# Tuning an antibody against 3-dehydroquinate dehydratase

The target is the enzyme 3-dehydroquinate dehydratase. Its site for this antibody Fv spans helical surfaces and neighbouring loops, where charged side chains lie among hydrophobic ones.

Target sequence: METIMVINGPNLNRLGKREPDIYGRETLSDLHERLIKFAEARGYKADCRQSNHEGDIIDWIHEAEGRSSGVILNPGAFTHYSYAIRDAIASISVPVIEVHLSNVHARESFRHTSVTAPVTKGQIVGLGVIGYELAMLALLEGEKK

Starting antibody: VH: QVQLQESGPGLVKPSETLSLTCTVSGFSVSDVVGHWVRQAPGKGLEWLGVIYTIADTDYNTPFTSRLTISVDTSKNQFSLKLSSVTAADTAVYYCARTPNTPFDHWGQGTLVTVSS VL: EIVLTQSPDFQSVTPKEKVTITCRASQSVLRKLHWYQQKPDQSPKLLIKHASILESGIPSRFSGSGSGTDFTLTINSLEAEDAATYYCQQNRLLPITFGQGTKLEIK

Predicted structure:
């Protein structure tokens, strides 16, 4: 019940090894451990997952209903064109916050549009790994009256 | 059944290291967030620190230079070491856990006296 | 550091009376405020979590209320077995802190 699901999409398994000037030097494992500690300090569990496959991400979004109280989603490039992921988000009642490490609006024009953001609770971009922690705070405080 | 049990020497000399072990049963230490809390005789509860499932730690400010909390997954234990003790460190020491709630399970406590 | 101040420090009460203990936080802890009962020579026992949720196995005469900075533990119709020290605790921010305690004695 008190679980936050963190879903990282394509190429995030390469975090810390490619384009560190854009994505930072922390690895995916570093990010996941940081989020586990952040959640546990606040009485929650963090279930952190990554896949390069659209279908896995869709299945995990569906799984979040009935299993978690919130989802933090970095869909990678799927952000810009995956209506399948958009539909998955729209199909569940669990709040989803979209996160990007970089400021996508300062990059190539194809990154400026998110097809997933309109069905999420909100979007955080350009704040590096801290963006995930901010998303988690938003979910934890959003649960409370 | 989830149980926590503190063990270690009940008497420690000043300037030496207080060393305690918390043995967990009913759960793996890799699945719990472990805490140490102490209570000086006749006083209130004081949080010392925490070890997370990733084996990272956070300590209460007065103890950051003297406190080490560690985990041994093979023995299903987590441990506390407090160096350079004084009489002010005389207390009952508790281990406790949090899965998704505040401290829902506590050990029975062990009194540690710091005396020559 | 978030300071939790309980009131009163001590109270002598008659069985069957209603008892109210307050806990005030130096800054908002939202609903991350929990209550424990500690009897002499025993470990603390969780009573109330998240300000108002009764822990499993705790008698319904115990209740909690509040959010933000002001919290209340209530014991409706006190029983003799409720003689103990009561602590509030917050876990919104590290370091985790406890109130100074409220000792209840039964006449």
């Amino acid at each position: 019940m008190e679980t936050i699901m963190v879903i990282n999409g394509p190429n995030l398994n390469r975090l810390g090894k490619r384009e560190p000037d854009i994505y930072g030097r922390e690895t995916l494992s570093d990010l996941h451990e940081r989020l586990i500690k952040f959640a546990e300090a606040r009485g929650y569990k963090a279930d952190c997952r990554q896949s390069n496959h659209e279908g896995d991400i869709i299945d995990w979004i569906h799984e979040a209903e009935g299993r978690s109280s919130g989802v933090i989603l970095n869909p990678g490039a799927f952000t810009h064109y995956s209506y399948a992921i958009r539909d998955a988000i729209a199909s569940i009642s669990v709040p989803v916050i979209e996160v990007h490490l970089s400021n996508v609006h300062a990059r190539e024009s194809f990154r400026h549009t998110s097809v997933t953001a309109p069905v999420t609770k909100g979007q955080i971009v350009g704040l590096g790994v801290i963006g995930y922690e901010l998303a988690m705070l938003a979910l934890l405080e959003g649960e409370k009256k | 059944q989830v149980q926590l049990q503190e063990s270690g020497p009940g008497l420690v000399k000043p300037s030496e290291t207080l060393s305690l072990t918390c043995t967990v049963s009913g759960f793996s230490v890799s699945d719990v967030v472990g805490h140490w809390v102490r209570q000086a005789p006749g006083k209130g509860l004081e949080w010392l620190g925490v070890i997370y499932t990733i084996a990272d730690t956070d300590y209460n400010t007065p103890f950051t230079s003297r406190l080490t909390i560690s985990v041994d997954t093979s023995k299903n234990q987590f441990s506390l070491k407090l160096s350079s003790v004084t009489a002010a460190d005389t207390a009952v020491y508790y281990c406790a856990r949090t899965p998704n709630t505040p401290f829902d399970h506590w050990g029975q406590g062990t009194l540690v006296t710091v005396s020559s | 550091e978030i300071v939790l101040t309980q009131s009163p420090d001590f109270q002598s009460v008659t069985p069957k009376e209603k008892v109210t203990i307050t806990c005030r936080a130096s800054q908002s802890v939202l609903r991350k405020l929990h209550w424990y009962q500690q009897k002499p020579d025993q470990s603390p026992k969780l009573l109330i979590k998240h300000a108002s949720i009764l822990e499993s196995g705790i008698p319904s005469r115990f209740s909690g209320s509040g959010s933000g900075t002001d919290f209340t533990l209530t014991i409706n119709s006190l029983e003799a077995e409720d003689a103990a020290t009561y602590y509030c605790q917050q876990n919104r921010l590290l370091p985790i802190t406890f109130g100074q305690g409220t000792k209840l004695e039964i006449k």

All structures and outcomes here come from a predictive model, and none was measured. Numbering is sequential along each chain. Antibody residues are marked heavy-chain or light-chain, and the template is the best design so far.

## The heavy-chain loops

What does heavy-chain V32Y do to the starting antibody?

Predicted affinity is higher, and this mutant becomes the template. Neither valine nor tyrosine at this CDR-H1 position keeps a steady hold on the target, so the contacts do not explain the gain.

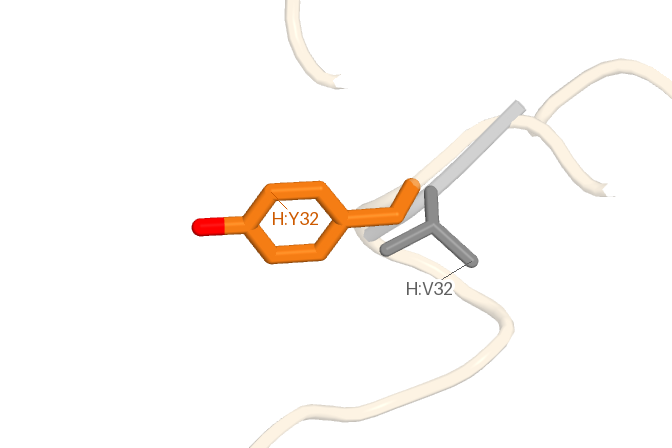
Heavy-chain V32Y, with the old side chain gray and the new one orange; target residues, blue in other close-ups, are too distant to draw. Here and below, any dashes link polar atoms that lie close in one sampled model; the text follows the consensus of the predictions, so the two can differ.

How does heavy-chain T53F fare in CDR-H2?

It is predicted to impair binding severely. Threonine rests against target E40 and hydrogen-bonds to it through both backbone and side chain. With phenylalanine, the model cannot place the antibody reliably. The lost hydroxyl and the added bulk are both plausible causes.

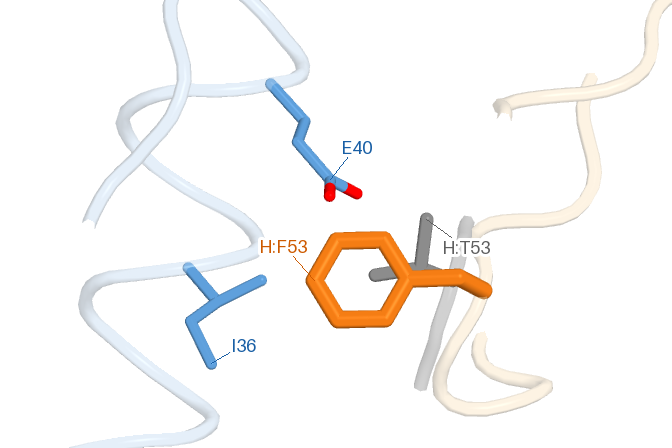
Heavy-chain T53F laid onto the template's pose, beside target I36 and E40.

What follows from heavy-chain P99Y in CDR-H3?

Predicted affinity is about the same, so proline stays. Proline only grazes target K45, whereas tyrosine lies against it. Extra contact with a flexible lysine apparently adds little.

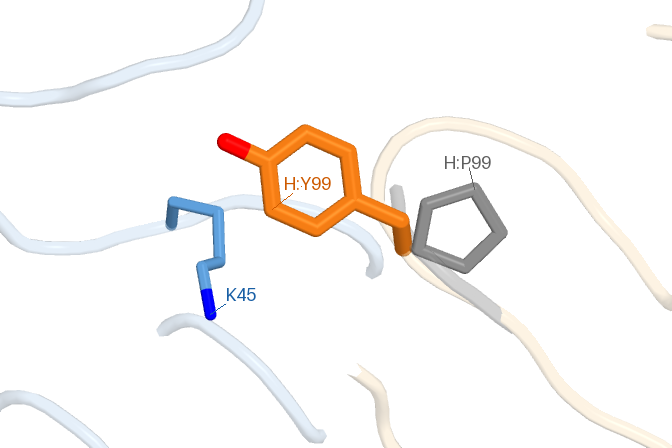
Heavy-chain P99Y beside target K45.

## CDR-L1 and the target's helices

What is the effect of light-chain L30K?

The modelled interface is about as good as before, and the template keeps leucine. Both side chains touch target E141, but lysine adds a salt bridge and a hydrogen bond to its backbone. The cost of drawing charged groups out of water may cancel these gains.

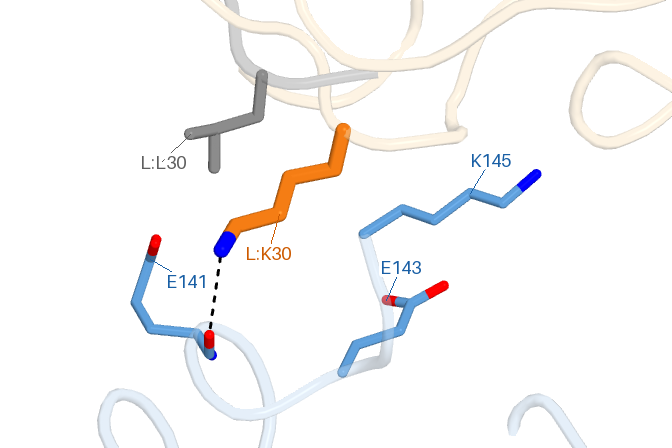
Light-chain L30K with target E141, E143 and K145.

How does the nearby light-chain K32F compare?

This mutant is more likely to bind, by the model, and becomes the template. Lysine hydrogen-bonds to the backbone of target R42, while phenylalanine nestles against target R42, L137 and L140. The leucines and the arginine's hydrocarbon stem probably suit a nonpolar ring. Elsewhere, light-chain H50 gains a hydrogen bond to target Y44, and light-chain R92 loses its salt bridge to target E141.

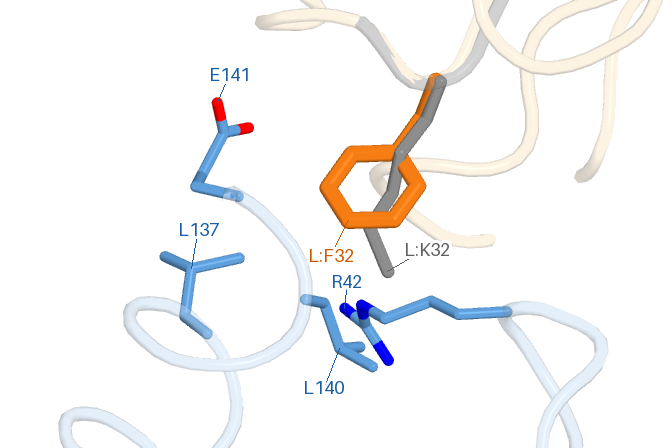
Light-chain K32F with target R42, L137, L140 and E141, the earlier antibody laid onto the new pose.

## Around target K37 and E40

What happens when heavy-chain Y32F and I54N are combined?

Predicted affinity is lower, and neither is kept. Heavy-chain position 32 has no steady contact with either ring. At position 54, isoleucine lies across target E33, I36 and K37, while asparagine merely brushes E33. Lost nonpolar packing is a reasonable explanation, though the replacements are not tested separately.

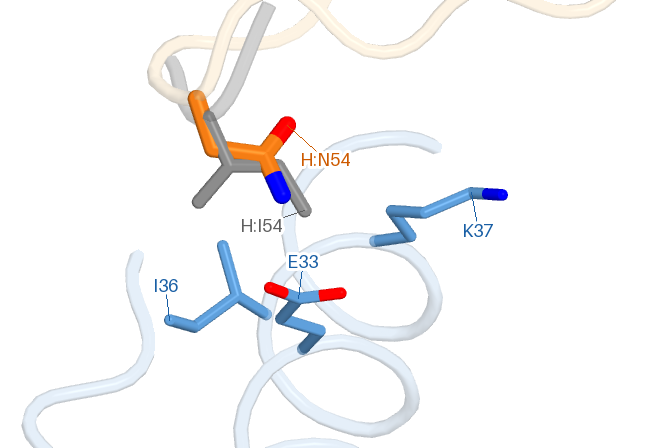
Heavy-chain I54N with target E33, I36 and K37.

What does heavy-chain D58L change?

The modelled interface deteriorates sharply. Aspartate forms a salt bridge with target K37, whereas leucine finds no lasting partner, and heavy-chain Y52 also loses contact with target A41. This suggests that a negative charge facing the lysine matters in this template.

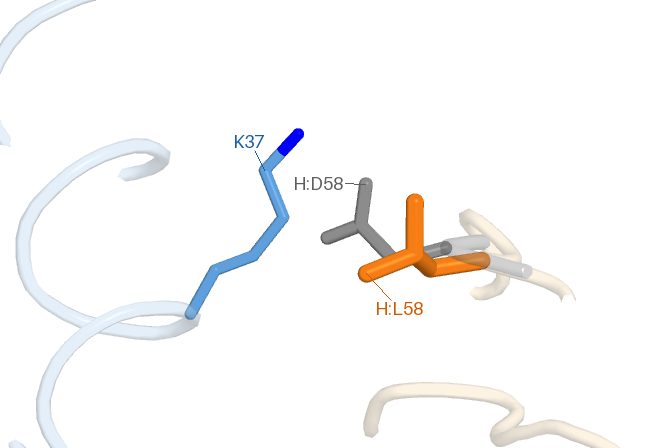
Heavy-chain D58L near target K37.

How does the model respond to heavy-chain Y52K?

Predicted affinity is far lower. Tyrosine covers target K37, E40 and A41, and the lysine mutant has no dependable pose. A thin, flexible side chain probably cannot replace a broad ring lying along the helix.

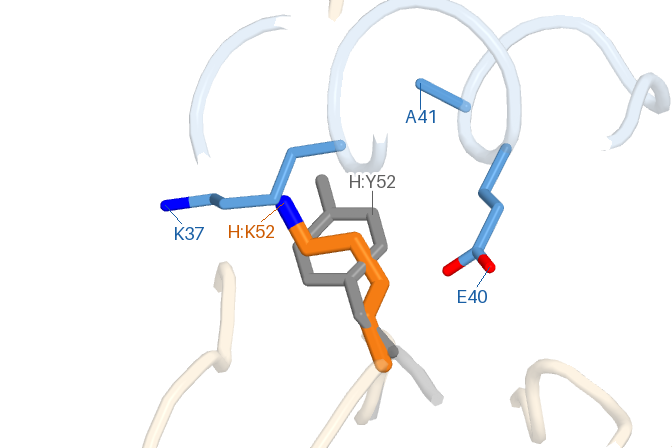
Heavy-chain Y52K laid onto the template's pose, with target K37, E40 and A41.

What comes of pairing heavy-chain V33S with heavy-chain T101G?

The pair is predicted to improve binding, and both enter the template. Where valine simply leans on target E40, serine hydrogen-bonds to it. Threonine at position 101 scarcely reaches target G43, but glycine uses its backbone to hydrogen-bond with target E2 and the backbone of G43. Light-chain K49 also gains a salt bridge to target E2. Glycine may let the loop approach more closely, although either replacement could be responsible for the gain.

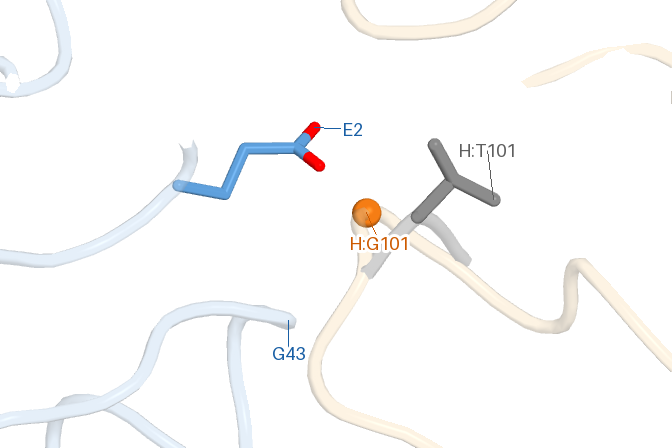
Heavy-chain T101G with target E2 and G43.

## Both chains around target R42 and Y44

How do light-chain R31Y and H50I perform together?

The mutant is less likely to bind, by the model, and is set aside. Arginine touches target K144; tyrosine keeps that contact, packs against target L140 and E141, and hydrogen-bonds to their backbones. Histidine, however, hydrogen-bonds to target E2 and rests on Y44, while isoleucine only skims Y44 and K144. Heavy-chain G101 and light-chain K49 lose their links to target E2 as well. Those losses may outweigh what tyrosine adds.

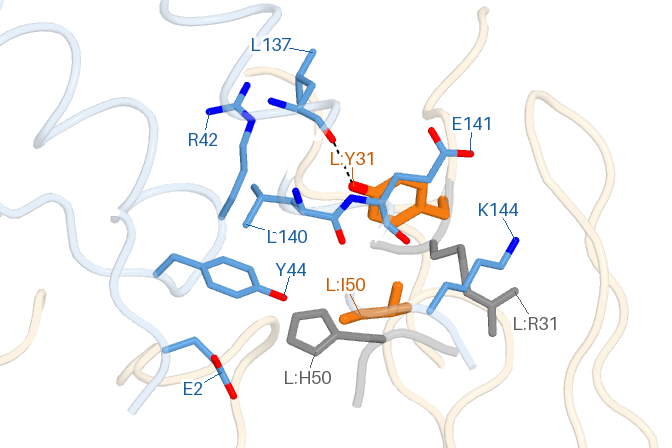
Light-chain R31Y and H50I among target residues including E2, Y44, L140, E141 and K144.

What about heavy-chain I54E with light-chain H50Y?

Predicted affinity is much lower. Of isoleucine's contacts with target E33, I36 and K37, glutamate keeps only I36. Tyrosine preserves histidine's packing on target Y44 but hydrogen-bonds to the backbone of R42 instead of to E2. A new negative charge near target E33 could be unfavorable, though the pairing leaves the cause uncertain.

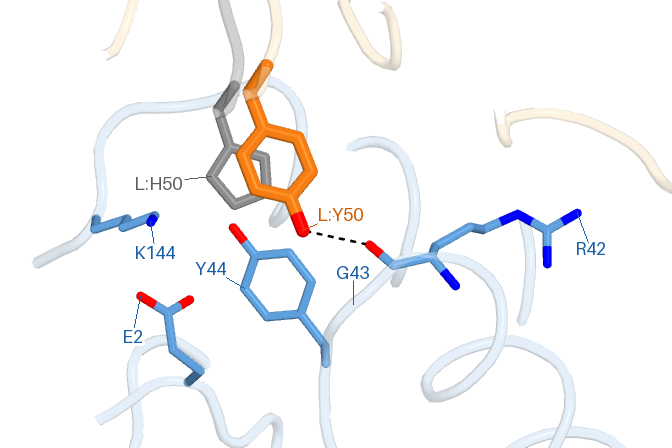
Light-chain H50Y with target E2, R42, G43, Y44 and K144.

Where do heavy-chain S33Y and light-chain N91G lead?

Together they make binding far less likely, by the model, and no trustworthy pose emerges. In the template, serine hydrogen-bonds to target E40, while asparagine touches target R42 and bonds to its backbone. Tyrosine may crowd the helix and glycine removes the amide, but their effects cannot be separated.

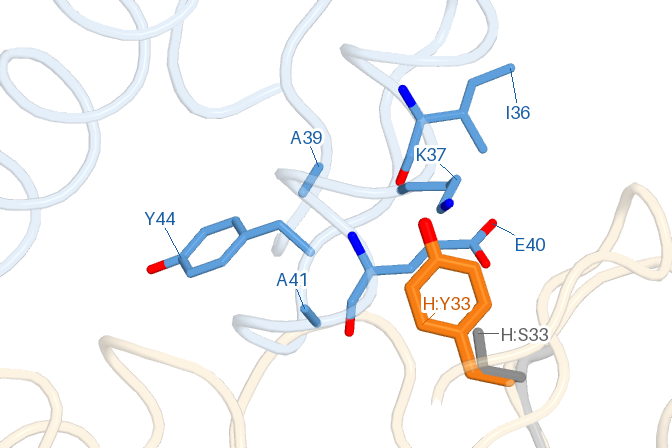
Heavy-chain S33Y laid onto the template's pose, with target residues including K37, E40, A41 and Y44.

What does light-chain F32P do?

It is predicted to impair binding greatly. Phenylalanine's contacts with target R42, L137 and L140 vanish, and proline makes no steady ones of its own. Links from heavy-chain G101 and light-chain K49 to target E2 also disappear. Proline probably lacks the reach to cover this patch and may distort the loop.

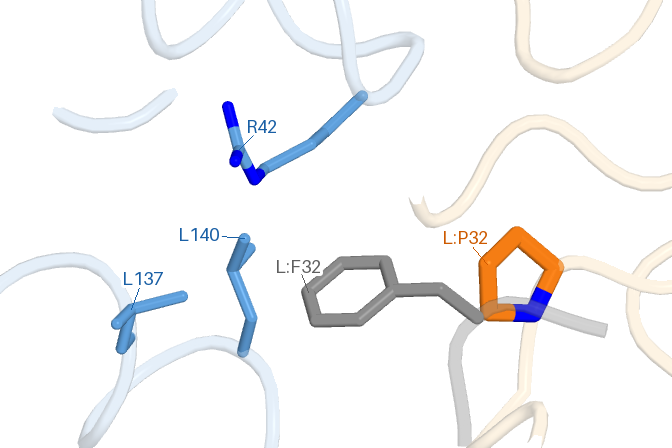
Light-chain F32P with target R42, L137 and L140.

## CDR-H2 and CDR-H3 along the helix and its end

How does heavy-chain T98S compare with the template?

The modelled interface deteriorates. Threonine and serine both make only glancing contact with target E40 and G43, so direct contacts explain little. Heavy-chain S33 loses its hydrogen bond to target E40, hinting that the missing methyl group helps position the neighbouring loops.

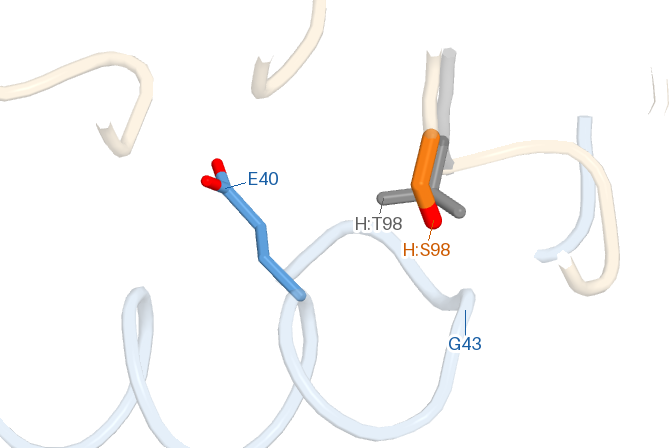
Heavy-chain T98S with target E40 and G43.

What results from heavy-chain I54T?

Predicted affinity is essentially unchanged, and isoleucine stays. Threonine gives up target K37 but holds E33 and I36, which neither asparagine nor glutamate fully manages. Its branched shape may preserve enough packing. Heavy-chain D56 comes close to the like-charged target E33, as it does in the I54N mutant, so that approach alone seems tolerable.

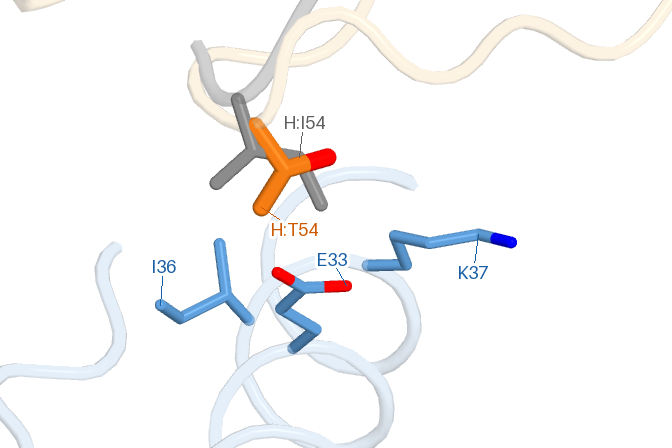
Heavy-chain I54T with target E33, I36 and K37.

How does heavy-chain Y52D fare?

By the model, this mutant is far less likely to bind. The ring that spans target K37, E40 and A41 is gone, and the antibody's placement becomes uncertain. Since both lysine and aspartate fare badly, losing tyrosine's surface is a likelier cause than the sign of the charge.

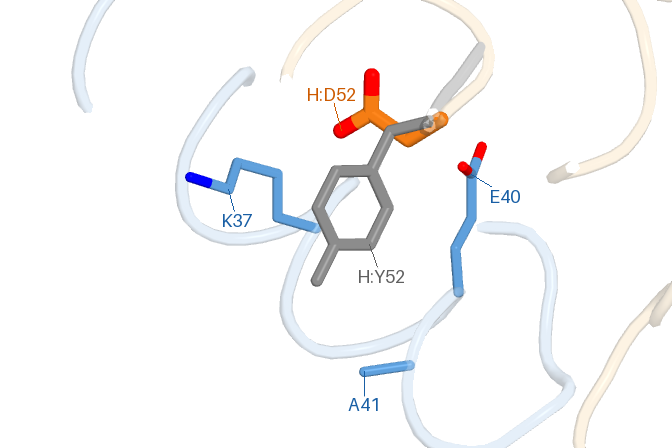
Heavy-chain Y52D laid onto the template's pose, with target K37, E40 and A41.

What happens with heavy-chain T98L and P99S together?

The modelled interface improves, and both are kept. Threonine hardly meets target E40 and G43, whereas leucine sits against A41 and G43. Serine gives up proline's packing on target E40, G43, Y44 and K45 and only grazes M1 and G43. Meanwhile, heavy-chain N100 gains hydrogen bonds to the backbones of target E2 and G43, although heavy-chain S33 and G101 lose their bonds to target E40 and E2, respectively. CDR-H3 may be settling into a better overall fit, but neither replacement can be credited alone.

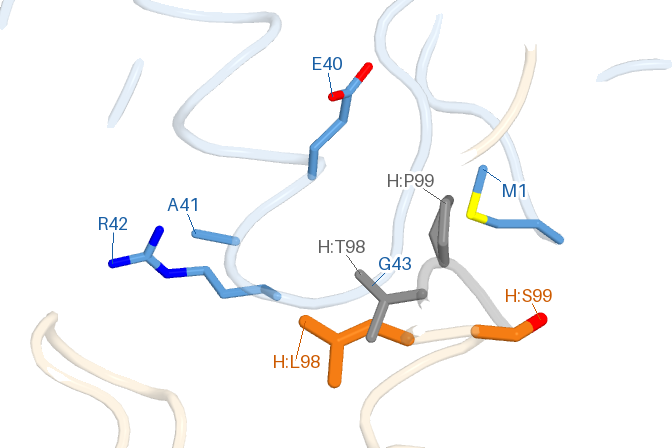
Heavy-chain T98L and P99S with target M1, E40, A41, R42 and G43, the earlier antibody laid onto the new pose.

## The whole interface

This last mutant is the best overall, with far higher predicted affinity than the start and a confidently modelled interface. It carries heavy-chain V32Y, V33S, T98L, P99S and T101G, plus light-chain K32F.

Final antibody: VH: QVQLQESGPGLVKPSETLSLTCTVSGFSVSDYSGHWVRQAPGKGLEWLGVIYTIADTDYNTPFTSRLTISVDTSKNQFSLKLSSVTAADTAVYYCARLSNGPFDHWGQGTLVTVSS VL: EIVLTQSPDFQSVTPKEKVTITCRASQSVLRFLHWYQQKPDQSPKLLIKHASILESGIPSRFSGSGSGTDFTLTINSLEAEDAATYYCQQNRLLPITFGQGTKLEIK

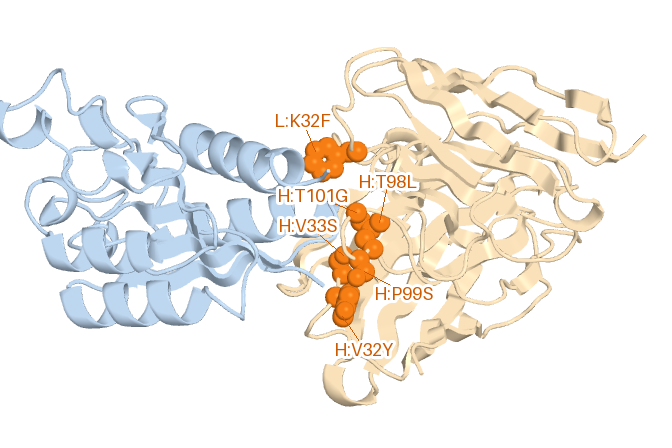
The final complex, with the target pale blue, the antibody pale orange and side chains that differ from the start as orange spheres.

Along the helix bearing target K37 and E40, the predictions favor an aromatic ring at heavy-chain 52, a small hydrogen-bonding side chain at 53, and branched isoleucine or threonine at 54. They also favor acidic partners for target K37. Heavy-chain D56 supplies that salt bridge in the final model; D58 no longer does, though its earlier replacement with leucine is costly.

The patch of target R42, L137 and L140 is best served by phenylalanine at light-chain 32. Around target G43, the model favors backbone hydrogen bonds from CDR-H3. Heavy-chain L98 with S99, and S33 with G101, are supported only as pairs, while heavy-chain Y32 helps for reasons that remain unclear.

The predictions argue against a charge at heavy-chain 52, a bulky ring at heavy-chain 53, serine at heavy-chain 98 and proline at light-chain 32. They favor keeping the packing and hydrogen bonds around the helix end over simply adding contacts to target K45 or E141.